Substitutions in a minibinder against a cyanobacterial DUF5678 protein

The target is a DUF5678 domain-containing protein from Cyanobacteriota, and the sequence used may be just one domain of it. Its binding site spans helices, strands and loops, mixing exposed hydrophobic side chains with charged ones.

Target sequence: MTHITSKKMVRRGRIFPELTISPEELAKREAEDEIFYQRCLAIFERVRPQYIESHYGWYIAIEPDSGEYLIDQDRMQSHKRMLEKYPQARHFVFCLNETGTTGTI

Starting binder, 76 residues: MTLKEELELLFRVAQLSERPNADQALEKLKEKRGLSDKEVKDIRIFMYDYVEGYYSDDEKDEFIKNVVEEYDKENN

Here is the predicted structure of the unmutated complex.
């Protein structure tokens, strides 16, 4: 009961969200992701004041190892441009607003 | 970008980044394209399973194709 009604994809005997990774491995991944997020957030908070008035509601993609960022009006374009520049590096995208986000997440 | 291209990029982002980044991208795509809560849930579930290695790249391409086809029917 997990596929869209017209879709033919069938899950290979597993059910989201009960993935097979151990709780210990999951906790480790979450801790590493939090560290990465905090590195991106620090850069965002430093540069947000420069752009929030002129680019409110735009998106800033941040690659924390290089410290580089780019800004785009369209979120998916920000991802595309960052992956063109750093195809193998993780990056995070914030919205240039008071919270950095635009959704329930 | 087309919806197909946006979904392809979304899955690439999900492979390379943590879940909050991909979840926010998906939420923005929902707003832009008017996707239903059910469509977003189905995409999110498949995306996580794909990232964890439960599906091949061909299966990911077929999933994206099916989403785009259903979206096009709903908007015709």

At the start, the binder's first helix lies against target Met76, His79 and Lys80. The following loop and second helix meet target Phe36, Tyr59, Arg75 and Phe92, while the third helix reaches target Met9 and Arg29. Every structure and every verdict on binding here comes from computation, not from experiment. Each round makes one substitution in the parent, the best design up to that point.

What does p.Lys38Ser do in the binder's third helix? It leaves the ranking about where it was. Neither the long, charged lysine nor the small serine holds a steady contact with the target, so there seems little to lose. Elsewhere, binder Gln24 gains a hydrogen bond to target Arg75, to no clear effect. The starting design remains the parent.

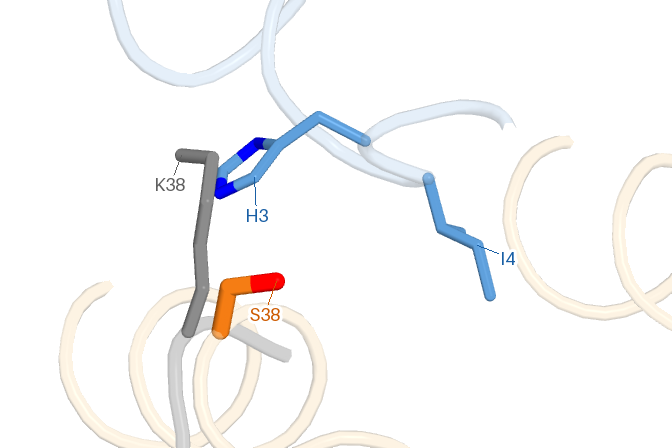
The site of p.Lys38Ser, with the old side chain in gray, the new one in orange, and target His3 and Ile4 in blue. The close-ups each come from a single predicted structure, whose polar contacts are dashed; the text goes by what most predictions agree on, which may be fewer bonds.

How does p.Asn21Met fare, in the second helix? It ranks far lower and is dropped. The parent's asparagine hydrogen bonds to target Arg75 and to the backbone of His91 and Val93, while resting against Phe92. With methionine, the binder cannot be placed on the target with any confidence, so there are no new contacts to read. A likely reason is that methionine lacks the side-chain amide that donates and accepts hydrogen bonds.

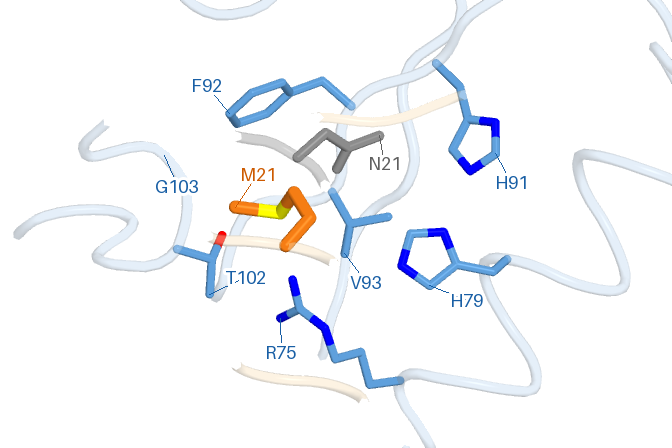
The site of p.Asn21Met, with target Arg75, His91, Phe92 and Val93.

What about p.Leu29Ile, further along that helix? This variant ranks higher and becomes the parent. Leucine has no lasting target contact, whereas isoleucine sits against target Met76. The two are the same size, but isoleucine branches closer to the backbone, which may put its hydrophobic surface where the methionine can meet it. Binder Gln24 also gains a hydrogen bond to target Arg75.

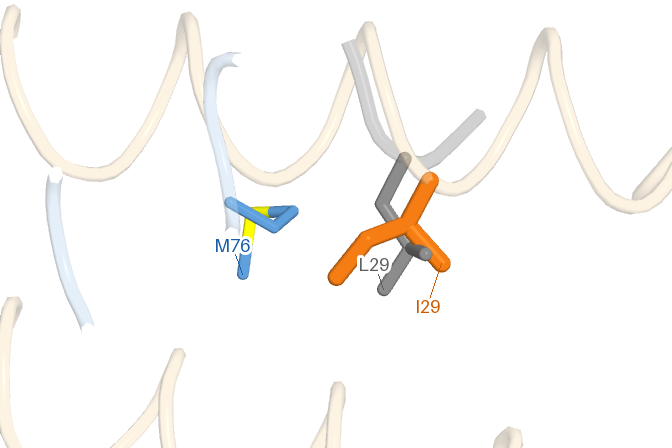
The site of p.Leu29Ile, with target Met76.

What follows from p.Asp49Tyr, in the third helix? The design is predicted to bind more weakly, so Asp49 stays. The aspartate has no steady partner in this parent, and tyrosine finds one in target Phe16. However, the binder shifts on the target, and the backbone of binder Leu16 loses its hydrogen bond to target Arg90. Accommodating the ring may cost more than the aromatic contact returns.

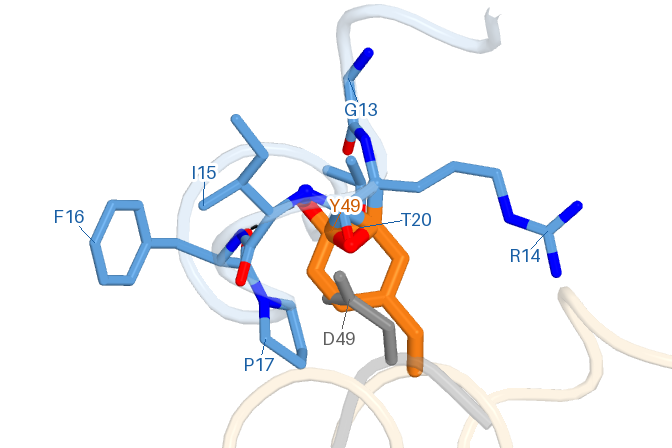
The site of p.Asp49Tyr, with target Arg14, Ile15, Phe16 and Pro17.

Where does p.Lys28Tyr, in the second helix, place the design? Far higher, and it is carried forward with Ile29. Lysine hydrogen bonds to target Tyr59 and lies against both Tyr59 and Arg75. Tyrosine keeps those neighbours, adds target Asp74 and Met76, and hydrogen bonds to Asp74 instead. A broad ring with a polar tip seems well suited to this partly oily, partly charged patch. Other contacts rearrange too, including a gained salt bridge between binder Glu18 and target Arg90.

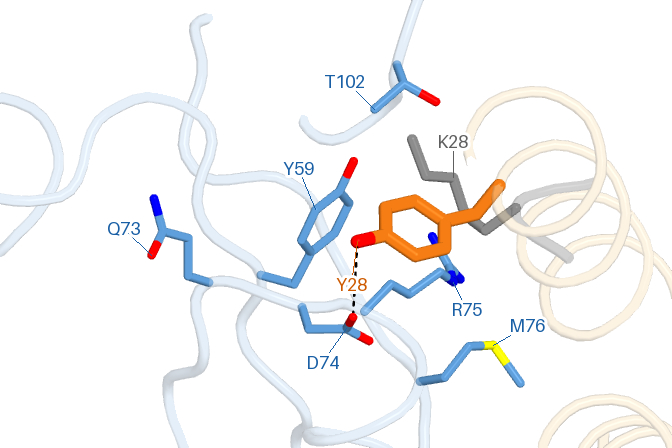
The site of p.Lys28Tyr, with target Tyr59, Asp74, Arg75 and Met76.

And p.Asn21Tyr, near the start of the same helix? It ranks lower, and the parent keeps asparagine. Tyrosine still touches target Phe92 but makes none of the hydrogen bonds to Arg75, His91 or Val93. Binder Ser17 also loses its bond to the target His91 backbone, and binder Leu9 leaves target Met76 and His79. The ring appears a poor substitute for a compact amide.

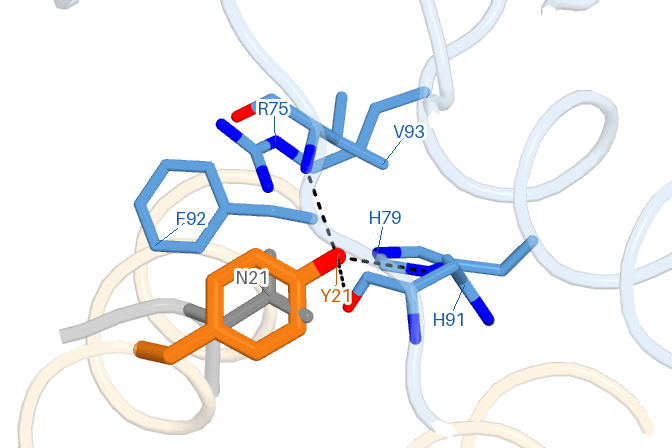
The site of p.Asn21Tyr, with target Arg75, His91, Phe92 and Val93.

Does p.Lys38Met move the ranking? Not appreciably, and the parent stands. Methionine reaches target Thr2, where lysine has no stable contact. Further contacts appear elsewhere, including a salt bridge from binder Glu52 to target Arg29, yet these additions bring no clear predicted benefit.

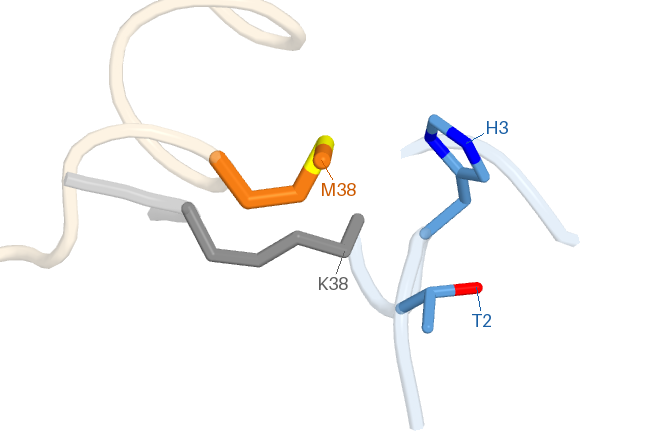
The site of p.Lys38Met, with target Thr2 and His3.

What happens with p.Glu18Ile, in the loop between the first two helices? The variant is predicted to bind more tightly and becomes the parent. Glutamate forms a salt bridge with target Arg90, but it also lies against Phe36 and the like-charged Asp33. Isoleucine gives up the bridge, stays against Asp33 and Phe36, and adds target Tyr37 and Phe92. Hydrophobic contact with these rings, together with relief from charge repulsion, probably outweighs the lost ion pair.

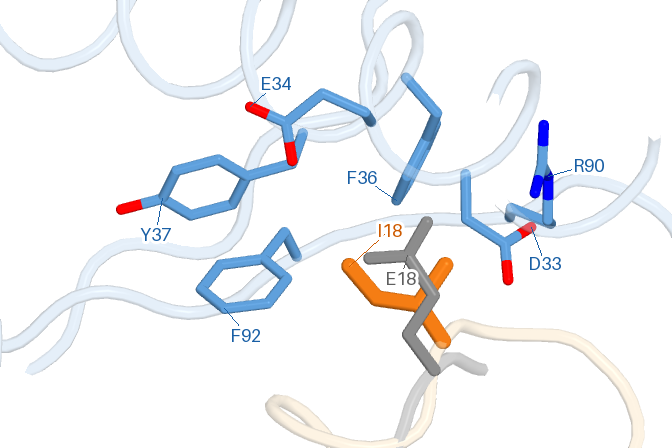
The site of p.Glu18Ile, with target Asp33, Phe36, Tyr37, Arg90 and Phe92.

How does p.Asn21Gln compare? It ranks about level with the parent, which keeps Asn21. Glutamine retains hydrogen bonds to target Arg75 and the His91 backbone, along with the Phe92 contact. It loses the bond to Val93 and now touches His79. Set beside methionine and tyrosine, this suggests that the amide matters more than the exact length of the side chain.

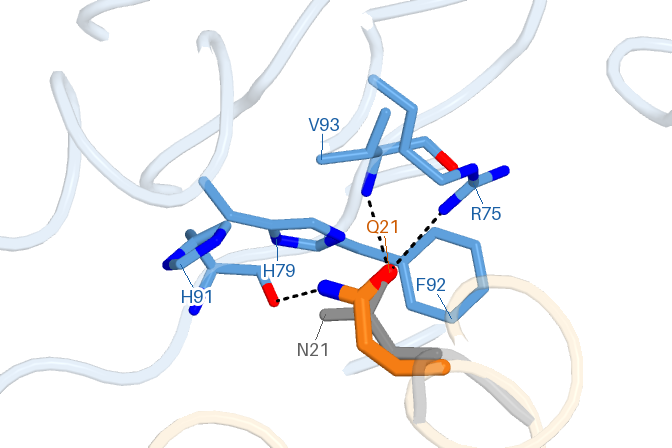
The site of p.Asn21Gln, with target Arg75, His79, His91, Phe92 and Val93.

What comes of p.Glu31Asp, in the second helix? Predicted binding is essentially unchanged, and Glu31 stays. The substitution shortens the side chain while keeping its charge, and neither acid engages the target steadily. Elsewhere, binder Gln24 comes to rest on target Thr101.

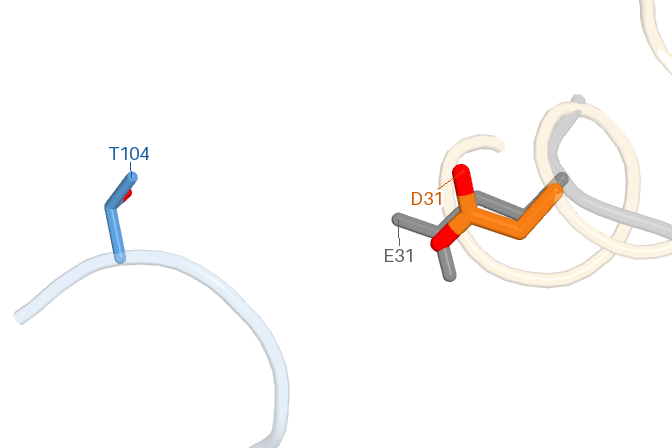
The site of p.Glu31Asp, with target Thr104.

What does p.Glu31Tyr do at the same position? The ranking again holds, and so does the parent. Tyrosine, like glutamate, finds no consistent partner on the target. A large ring presumably offers little without a surface to lie against.

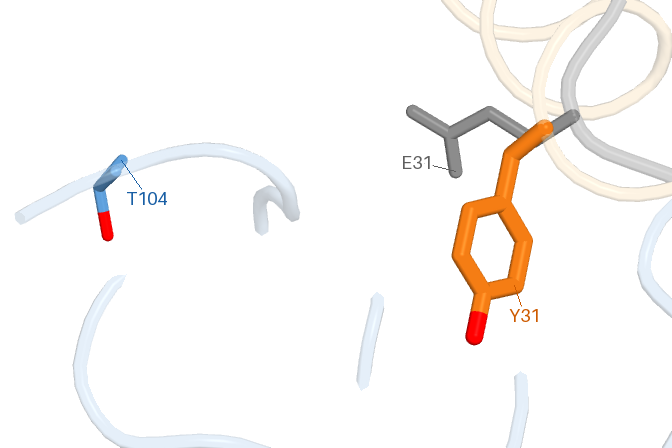
The site of p.Glu31Tyr, with target Thr104.

How does the design respond to p.Glu52Asp, in the third helix? It ranks much the same, and the substitution is not kept. Both residues hydrogen bond through their backbone to target Arg14, but the shorter aspartate loses the salt bridge to Arg29. Binder Tyr55 gains a hydrogen bond to the backbone of target Arg11. Either that compensates, or the bridge contributes little.

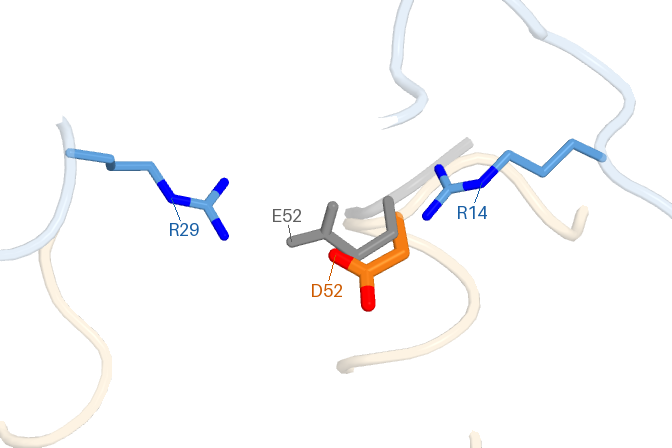
The site of p.Glu52Asp, with target Arg14 and Arg29.

What is the effect of p.Leu9Asp, in the first helix? There is no clear change in rank, and Leu9 remains. Leucine lies against target Met76, His79 and Lys80, whereas aspartate touches Lys80 and Leu83. Replacing a hydrophobic interface residue with a charge is often costly. The nearby lysine may help, but no salt bridge is modelled, and the contacts do not fully explain the tolerance.

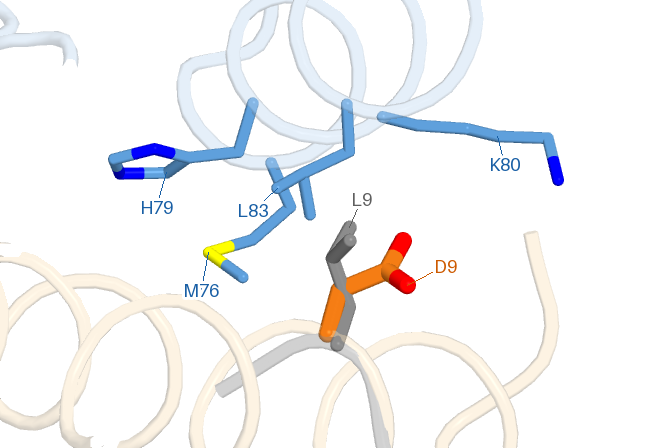
The site of p.Leu9Asp, with target Met76, His79, Lys80 and Leu83.

Where does the charge reversal p.Glu52Lys land? About even with the parent, which is retained. Glutamate's salt bridge to target Arg29 and its backbone bond to Arg14 both disappear, lysine only grazes target Pro17, and the binder shifts position. This argues that neither interaction is essential to predicted binding.

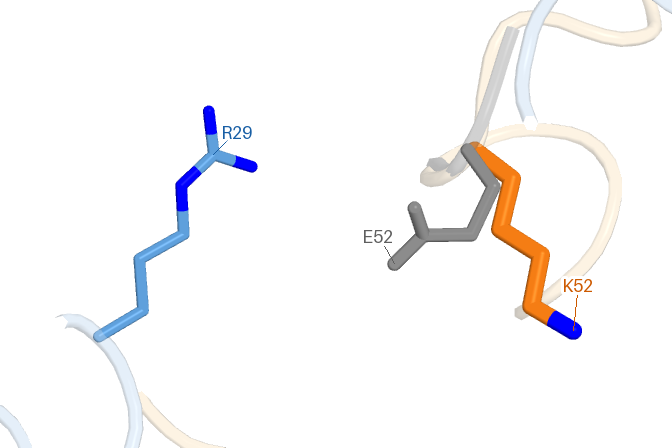
The site of p.Glu52Lys, with target Arg29.

Does p.Glu31Gln alter predicted binding? Hardly, so the parent is unchanged. The neutral amide brushes target Thr104 and Ile105, where glutamate has no steady contact, and binder Tyr55 meets target Met9. Position 31 appears to lie at the rim of the interface, where its charge counts for little.

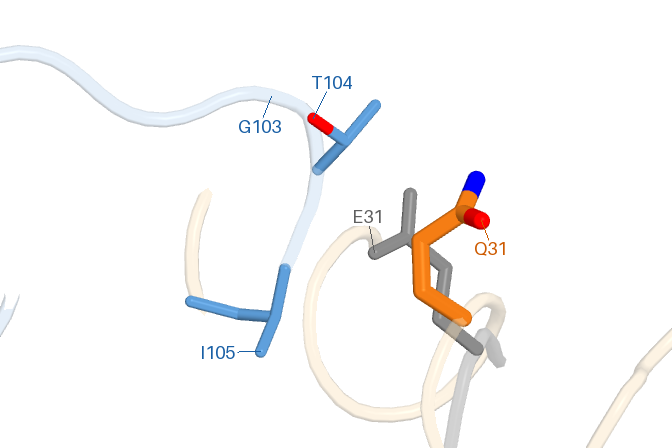
The site of p.Glu31Gln, with target Gly103, Thr104 and Ile105.

What should we expect of p.Glu52Pro? It ranks alongside the parent and is not carried forward. Proline loses glutamate's links to target Arg14 and Arg29 and makes only glancing contact with Leu19, while binder Tyr54 picks up target Ile15. Proline often disrupts helices, but this position is near the helix's end, which may limit the damage.

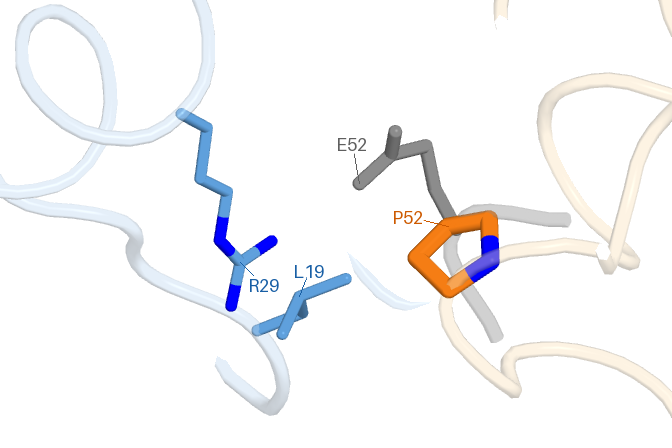
The site of p.Glu52Pro, with target Leu19 and Arg29.

How does p.Lys38Ile turn out? Its rank is about the same, and Lys38 stays. Lysine has no steady contact, and isoleucine merely skims target Thr2, while binder Phe63 gains a contact with target Met9. As with serine and methionine, the position seems too peripheral to matter much.

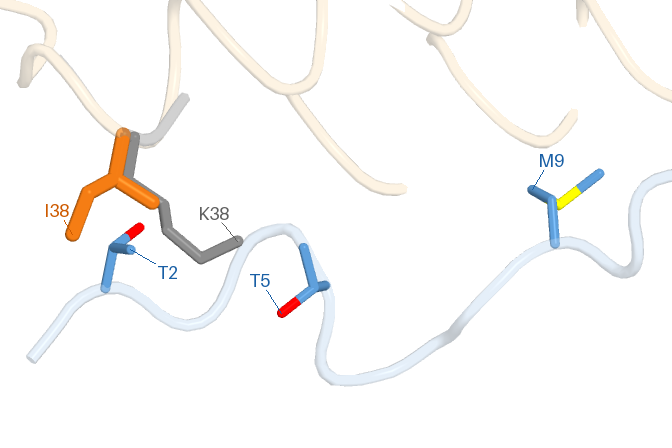
The site of p.Lys38Ile, with target Thr2, Thr5 and Met9.

The best design overall is p.Glu18Ile + p.Lys28Tyr + p.Leu29Ile. It ranks far higher than the start, and its interface is predicted with confidence.

Final binder sequence: MTLKEELELLFRVAQLSIRPNADQALEYIKEKRGLSDKEVKDIRIFMYDYVEGYYSDDEKDEFIKNVVEEYDKENN

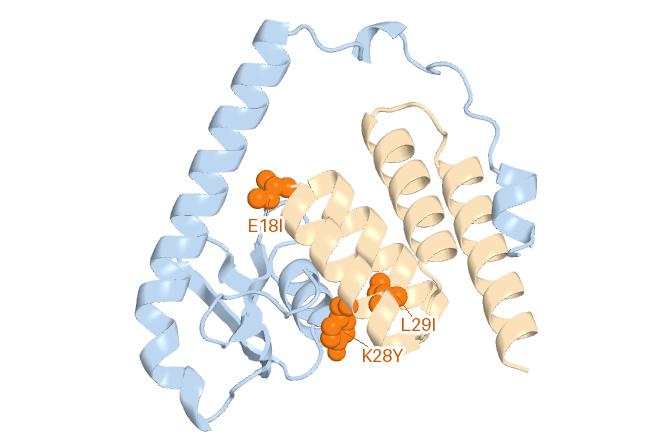
The whole final complex, with the target in pale blue, the binder in pale orange, and side chains that differ from the start as orange spheres.

So what does this target want from a binder? The predictions favor an interface carried by the binder's second helix and the loop before it. At binder position 28 they favor tyrosine, spread across target Tyr59, Arg75 and Met76 and hydrogen bonded to Asp74. At position 29 they favor isoleucine against target Met76, and at position 18 a hydrophobic side chain, again isoleucine, among target Phe36, Tyr37 and Phe92. Position 21 does best with an amide, asparagine or glutamine, that bonds to target Arg75 and the His91 backbone.

The predictions argue against methionine or tyrosine at binder position 21, glutamate at 18 beside target Asp33, and tyrosine at 49, where the final design's aspartate forms a salt bridge with target Arg11. Binder positions 9, 31, 38 and 52 accept the substitutions tried without clear gain or loss, so an added contact alone is no reason to expect tighter binding.